Reading the interface between a minibinder and ScpB

The target is the SMC-Scp complex subunit ScpB from Desulfurobacteriaceae: MSSVKRAVEAAVFLSQEPVSEKVLSERLGFDIEEVKKSLEELLKEYSGRGIVLKKVAGGYRFFTAPDLSDTLRSFVEDRPVKLSRHLLEVLAIIAYHQPITKKDIARIRGQNPDGAIKSLLEKGLIEVAGRANTPGRPKLYRTTDAFLYHFGLNSIKELPEISLEEDLNEQS

The starting design is a minibinder of 72 residues: DDDDDDDEDLSPETKKLKLMLKKAVINLAYVFAKHYGLEKEFGKVLKKHYKDDDEIVEFILKEFGPIPDILR

This is the structural model for those sequences.
């Protein structure tokens, strides 16, 4: 096992957020191709263990194996994440329509999204992406890298597309 | 003031927006389930309750909270 590979492994383990090949190369002082090779080997070596390496949000992070989630539930303190149906629906709207204003979120949801937007901002799942070029210059919202991390995506483009044409033509 | 009761009187535009929201939530739930190795469980919920959004949302809410904490 190379010293580069050992250092890359440790750096990814130490990191609290997904870490990119570029960041690993720059901060550890290693050649980018050696970092890439090390990550490819680590992906394979951790496959099937209780801890796995995954690429998410454009970087690499260790996770507990997904098939152990029920087994490990007893090791997690009983402190529920407060993600209501209201929050999840607003998050879904932003994920699919970003960049989007509060007014347009309210139009799709049919309810005032202020509380949900505040909570999603506090959780770091969304952020202000700028302001619309319309009267009042309302804020535009988008999902964050933390959203990508929690949902296991490398980019927002990995979300499945929504098609309404078949459903509108079908009887429900 | 009529945010909860009269689904029967919804305009065609409002019905389209609700369907779009339903699909967005289901897709987000699917992505979540895939990431956490819950595809089989999600598939059972979806197959059994395809038109029951509350069961799908409850599945996400139940699994979303504790799983992120143990992935560290």
């Amino acid at each position: 096992m190379s010293s580069v590979k050992r250092a890359v492994e440790a750096a990814v383990f130490l990191s609290q957020e997904p870490v990119s090949e570029k960041v690993l190369s720059e901060r550890l002082g290693f050649d980018i191709e050696e970092v890439k090779k090390s990550l490819e080997e680590l992906l394979k070596e951790y496959s099937g263990r209780g801890i796995v390496l995954k690429k998410v949000a454009g970087g690499y992070r260790f996770f507990t194996a997904p098939d152990l989630s029920d087994t490990l539930r007893s090791f997690v303190e009983d402190r529920p994440v407060k993600l209501s149906r209201h929050l999840l629906e607003v998050l879904a709207i932003i994920a699919y329509h970003q960049p989007i204003t509060k007014k347009d979120i309210a139009r799709i949801r049919g309810q005032n999204p202020d509380g949900a937007i505040k909570s999603l901002l506090e959780k770091g799942l969304i952020e202000v992406a700028g302001r619309a070029n319309t009267p009042g210059r309302p804020k535009l919202y988008r999902t964050t890298d933390a959203f990508l991390y929690h949902f296991g995506l490398n980019s927002i483009k990995e979300l499945p597309e929504i098609s309404l044409e078949e459903d509108l033509n079908e009887q429900s | 003031d009529d945010d909860d009761d009269d689904d029967e009187d919804l305009s065609p535009e409002t019905k389209k927006l609700k369907l779009m929201l339903k699909k967005a939530v289901i897709n987000l739930a699917y992505v979540f389930a895939k990431h956490y190795g819950l595809e089989k469980e999600f598939g059972k919920v979806l197959k059994k309750h395809y038109k029951d959004d509350d069961e799908i949302v409850e599945f996400i809410l139940k699994e979303f909270g504790p799983i992120p904490d143990i992935l560290r």

The binder's first helix lies along ScpB's E89, A92, I93 and Y96 and reaches a hydrophobic patch around F147, F151 and P160. Its third helix runs past ScpB's R85 and L83 toward T64 and R61. All structures and binding outcomes here are computational estimates, and none has been measured. Each candidate carries mutations in the binder and is compared with the working design, the best one so far.

What happens with Y36N, at the end of the first helix? Predicted affinity is essentially unchanged. The tyrosine hydrogen bonds to the backbone of ScpB's H150, whereas the shorter asparagine only grazes that residue. The bond therefore seems dispensable, and the starting design stays in place.

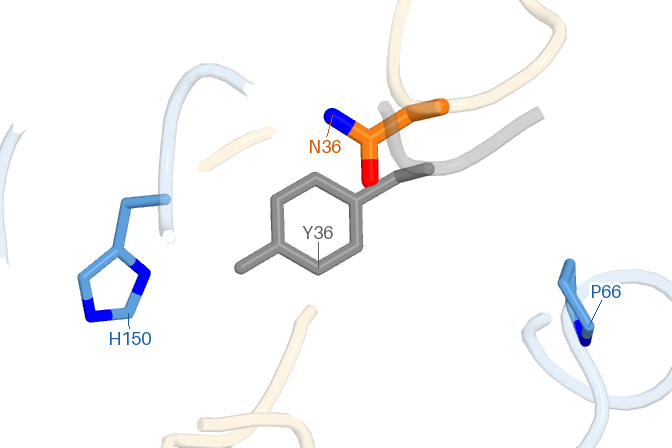
Y36N near ScpB's P66 and H150, with the old side chain gray, the new one orange and target residues blue. The close-ups each come from a single predicted structure, whose polar contacts are dashed; only those that persist from model to model count as bonds in the text.

How do P66V, P68L, D69R and L71N fare together in the third helix? Predicted affinity increases, and this becomes the working design. V66 packs against ScpB's R73, which proline hardly reached, and L68 finds the target's V81 and H150. R69 lies along ScpB's V76 and R79 and bonds to the R79 backbone, despite their like charges. N71 keeps the leucine's contacts and adds hydrogen bonds to the target's T64. Removing prolines may also free the backbone, since the binder's G65 now bonds to ScpB's V81. No single mutation can be credited.

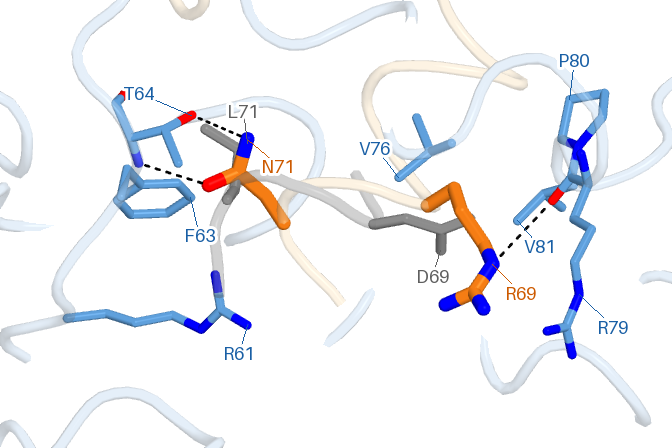
L71N and D69R beside ScpB's R61, F63, T64, V76 and R79.

What about D2P, V31T, G65D and I70A? The candidate is a poorer predicted binder and is set aside. Position 2 has little contact either way. T31 puts a hydroxyl into the hydrophobic patch at ScpB's F151 and L153. D65 touches the target's P80 but lacks glycine's backbone bond to V81, and A70 gives up most of the isoleucine's packing on ScpB's T64, L72 and V76. Any of these three could contribute.

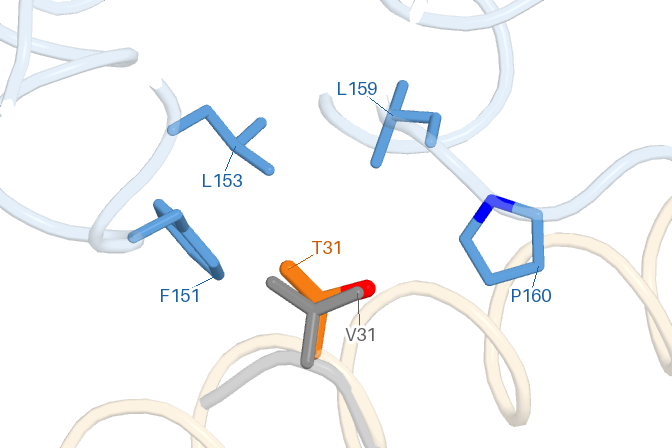
V31T among ScpB's F151, L153, L159 and P160.

Does K18R make a difference? Predicted affinity holds about level, so the lysine stays. Neither side chain makes lasting contact with ScpB, and the exchange preserves the positive charge.

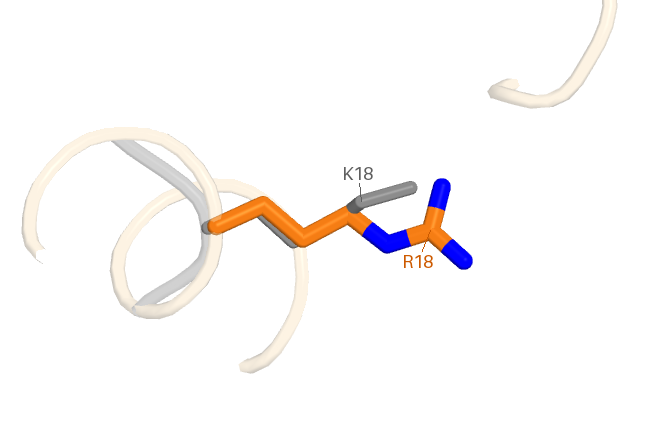
K18R, with no target residue close enough to be drawn.

And I67Y, in the third helix? Predicted affinity rises, and Y67 joins the working design. The isoleucine only brushes ScpB's S69, while tyrosine both packs against the target's H150 and hydrogen bonds to it. A ring with a polar tip is a plausible match for histidine. Nearby, the binder's F64 also gains contact with H150, and its H35 bonds to the backbone of ScpB's Y149. The binder's Y36 leaves H150 for the target's S69.

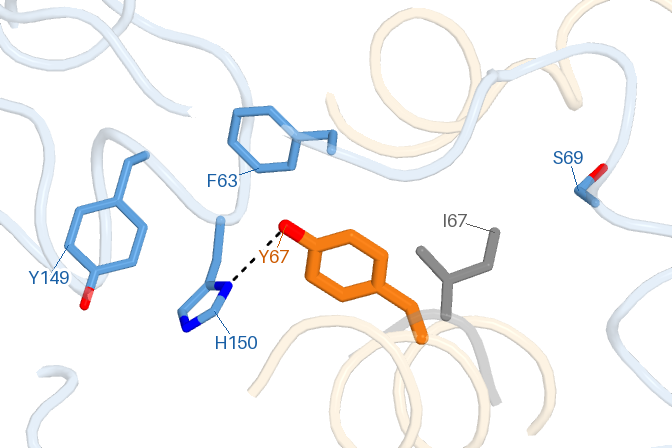
I67Y with ScpB's F63, S69, Y149 and H150.

What follows from L21R, V25F, R69Y and N71Y? Predicted affinity falls sharply, and none is kept. In the first helix, R21 trades packing on ScpB's E89 for bonds to the backbone of I108 and R109, while F25 fits a larger ring against the same L88 and E89 that valine touched. The two tyrosines still pack, but Y69 loses the bond to the target's R79 backbone and Y71 the bond to its T64 backbone. Those losses may matter, as may the extra bulk.

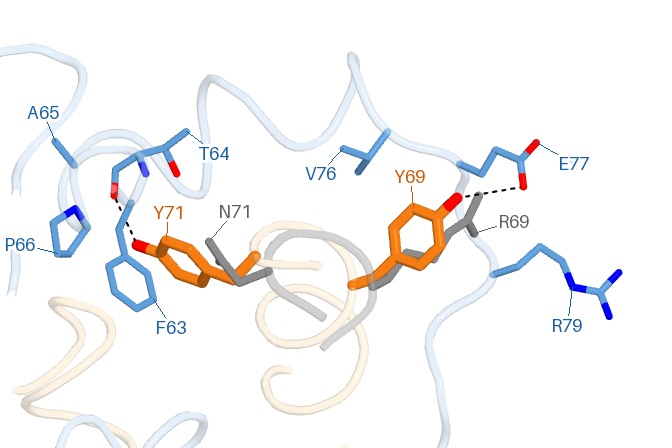
R69Y and N71Y near ScpB's F63, T64, V76 and R79.

How does the third helix take V57I, an addition of one carbon? Predicted affinity decreases, so valine remains. Both side chains pack on ScpB's R85, but the salt bridge from the binder's D53 to that arginine disappears, as does the contact of its F64 with the target's H150. Perhaps the larger residue nudges the helix, though its own contacts do not explain the result.

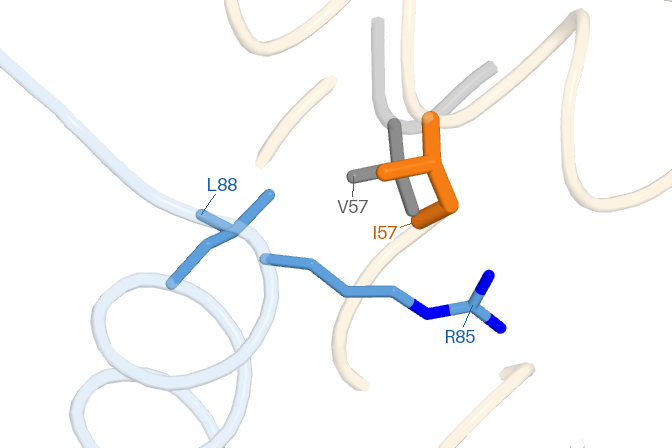
V57I beside ScpB's R85 and L88.

Where do L21F, I60F, G65A and Y67A lead? This candidate is a much poorer predicted binder and is dropped. The phenylalanines add contacts, F21 with ScpB's R109 and F60 with its L88 and F151. However, A65 replaces the backbone bond to the target's V81 with packing on L83, and A67 loses hold of H150 altogether. Given the earlier result for Y67, its removal probably accounts for part of the decline.

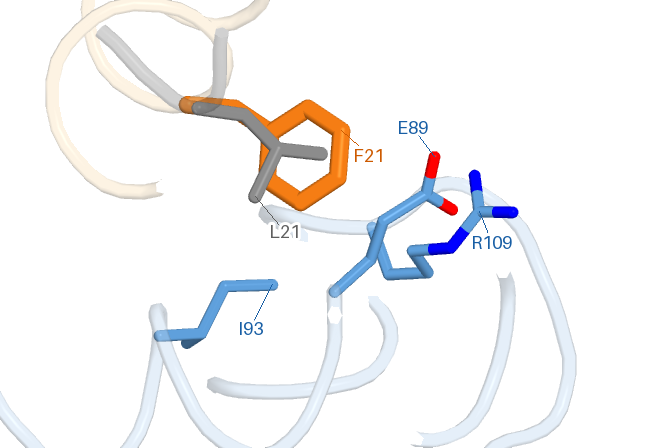
L21F against ScpB's E89, I93 and R109.

What is the effect of V31A, E63S, L68A and I70T? The set is computed to be strongly unfavorable and is not adopted. A31 scarcely reaches ScpB's F151 and L153, S63 loses the salt bridge to its R73, and A68 retreats from its V81 and H150. T70 hydrogen bonds to the target's T64 but no longer packs on L72. Every side chain shrinks, so the likely cost is thinner coverage in several places.

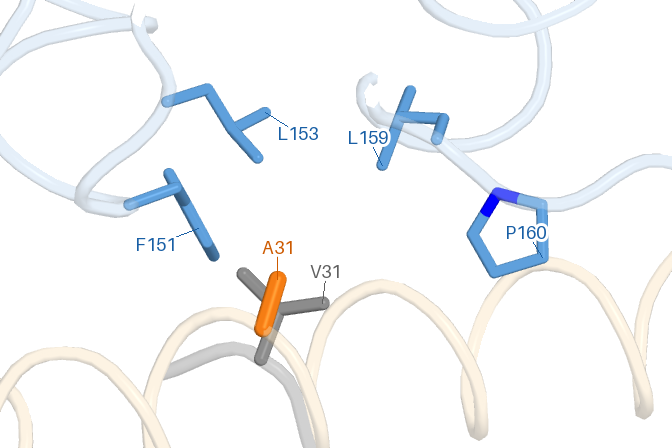
V31A among ScpB's F151, L153, L159 and P160.

How about K16N, N27G, L28G and R69K? Predicted affinity falls steeply, with no reliable binding arrangement modelled, so the working design stands. In that design, K16 rests on ScpB's L164 and R69 bonds to its R79 backbone. N27 bonds to the target's Y96 and P160 backbone, and L28 sits among its L91, A92, F147 and F151. Adjacent glycines remove these last two side chains and could also loosen the helix, but the causes cannot be separated.

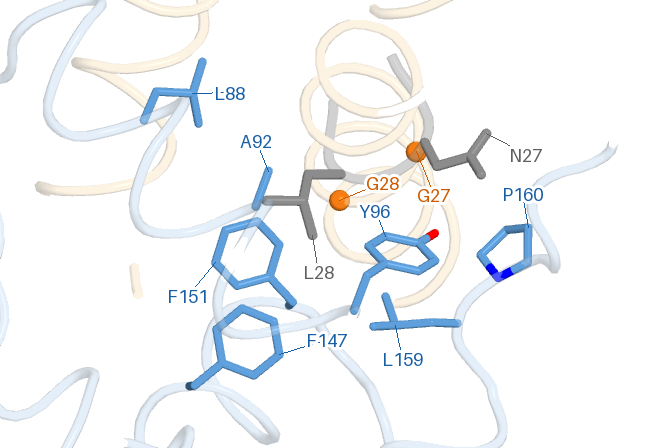
L28G and N27G laid onto the working design's pose, near ScpB's A92, Y96, F147, F151 and P160.

What do A24V, I60V, F64S and R72L do? Predicted affinity decreases greatly, and the candidate is discarded. V24 adds ScpB's A92 and I162 to the alanine's contact with Y96, while V60 loses an already faint touch on the target's L88. S64 forfeits the phenylalanine's packing on ScpB's L83, H150 and F151. The terminal L72 packs on the target's H150 but lacks the hydrogen bonds to Q16 and H150. Losing the ring at 64 is a reasonable suspect, though it is not tested alone.

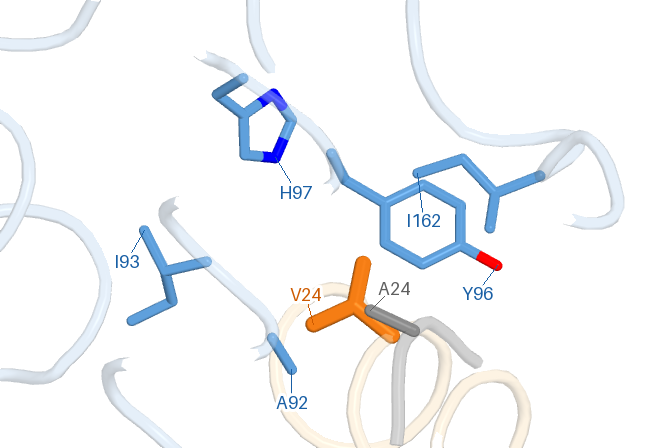
A24V near ScpB's A92, I93, Y96, H97 and I162.

What if the only mutation is F32N, in the first helix? It is computed to be unfavorable, and phenylalanine is retained. Asparagine still touches ScpB's F151, but the binder shifts. Its D53 and D54 lose their salt bridges to the target's R85, which pairs with the binder's E58 instead. A small amide is probably a weak substitute for an aromatic ring in seating the helix against F151.

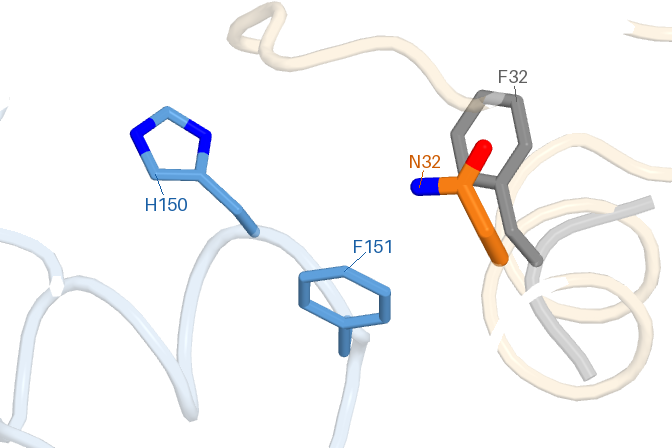
F32N beside ScpB's H150 and F151.

How do Y36N, D54N, V57I and I60V combine? Predicted affinity falls, so none is carried forward. N36 leaves ScpB's S69 and just brushes its P66. N54 reduces a salt bridge with the target's R85 to a hydrogen bond, while I57 packs on that arginine and V60 on ScpB's L88. Since V57I is unfavorable alone, it may be enough to explain this result, leaving the cost of the lost charge uncertain.

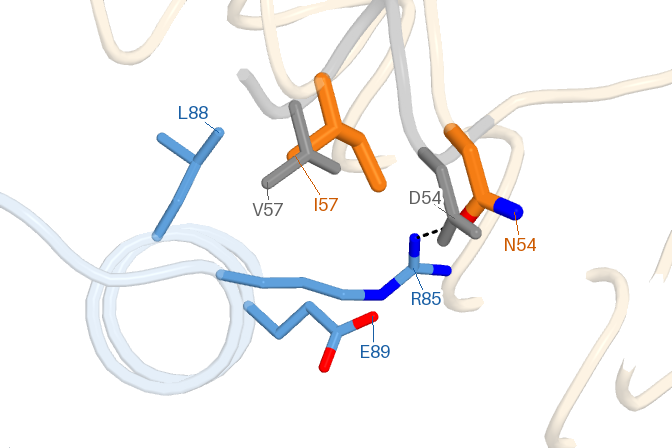
V57I and D54N near ScpB's R85, L88 and E89.

What comes of L17K, A24G, G37N and V57E? The candidate is a far poorer predicted binder and goes no further. Position 17 stays marginal, G24 loses firm packing on ScpB's Y96, and N37 gains contact with its P66. E57 forms a salt bridge with the target's R85 but also approaches the negative E89. That repulsion could offset the bridge, and glycine may weaken the first helix.

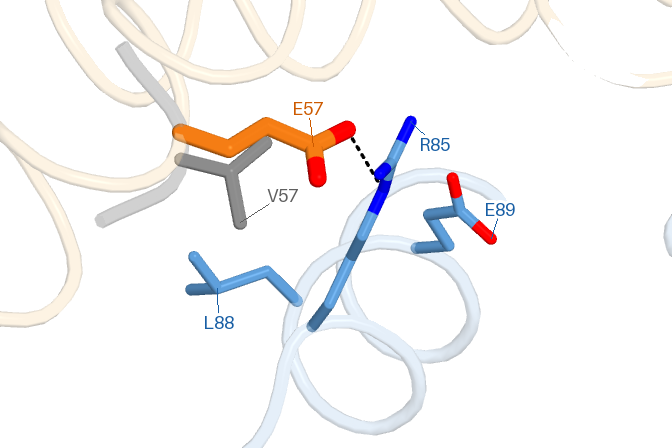
V57E with ScpB's R85, L88 and E89.

What does L28Y do by itself? Predicted affinity decreases drastically, no dependable pose emerges, and leucine stays. It occupies the hydrophobic pocket formed by ScpB's L91, A92, F147 and F151. Tyrosine is probably too large or too polar for that space, which suggests a need for a close nonpolar fit.

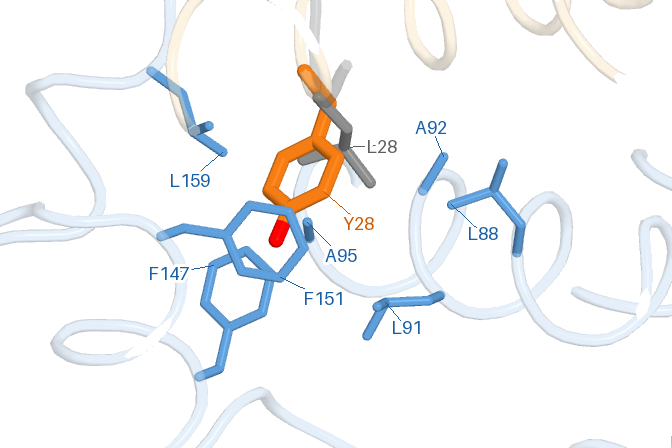
L28Y laid onto the working design's pose, among ScpB's L91, A92, F147 and F151.

And what of L28K, F32Y, L61D and F64P? They are computed to be highly unfavorable, with no trustworthy pose, and are rejected. Lysine would bring charge into the same pocket, and Y32 a hydroxyl toward ScpB's F151. Aspartate replaces a leucine that packs on the target's L83, S84, R85 and L88, and proline removes the ring at 64 and may distort the helix. Each is a plausible liability.

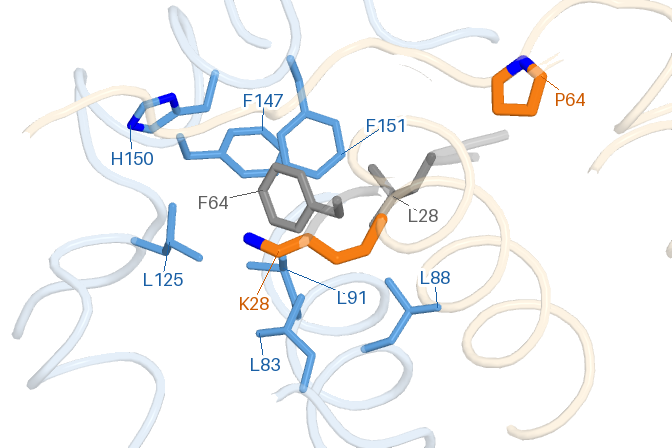
L28K and F64P laid onto the working design's pose, near ScpB's L83, L91, F147, H150 and F151.

The best design overall carries P66V, I67Y, P68L, D69R and L71N. It is a far better predicted binder than the start, with a confidently modelled interface.

Its sequence is: DDDDDDDEDLSPETKKLKLMLKKAVINLAYVFAKHYGLEKEFGKVLKKHYKDDDEIVEFILKEFGVYLRINR

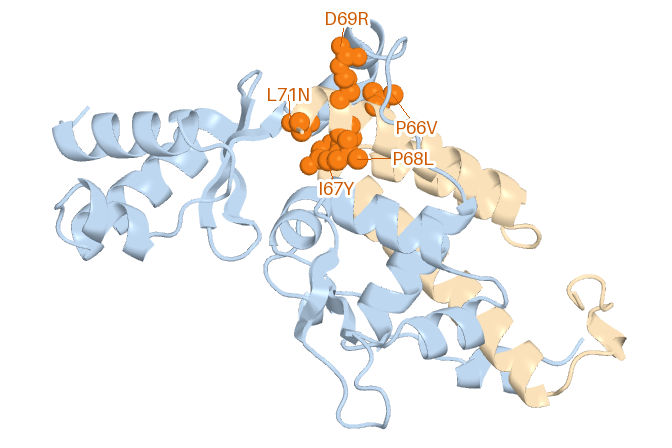
The final complex, with ScpB pale blue, the binder pale orange and side chains that differ from the start as orange spheres.

Against ScpB, the predictions favor a closely fitted hydrophobic core around the target's F151. Single mutations support the binder's L28 and F32 there, and valine over isoleucine at 57, beside ScpB's R85. Grouped mutations suggest, less firmly, keeping the binder's V31, L61, F64 and I70 nonpolar and of their present size. They also point to N27 for bonding to the target's Y96 and P160, and to acidic residues at 54 and 63 facing ScpB's R85 and R73.

The predicted gains come from the binder's C-terminal stretch: a tyrosine at 67 to meet ScpB's H150, and V66, L68, R69 and N71 as a group, combining packing with hydrogen bonds to the target's backbone. Positions 18 and 36 tolerate the substitutions tried alone. The predictions argue against a bulky or polar residue at 28, a small polar one at 32, and probably glycines within the first helix or wholesale shrinking of the side chains that face the target.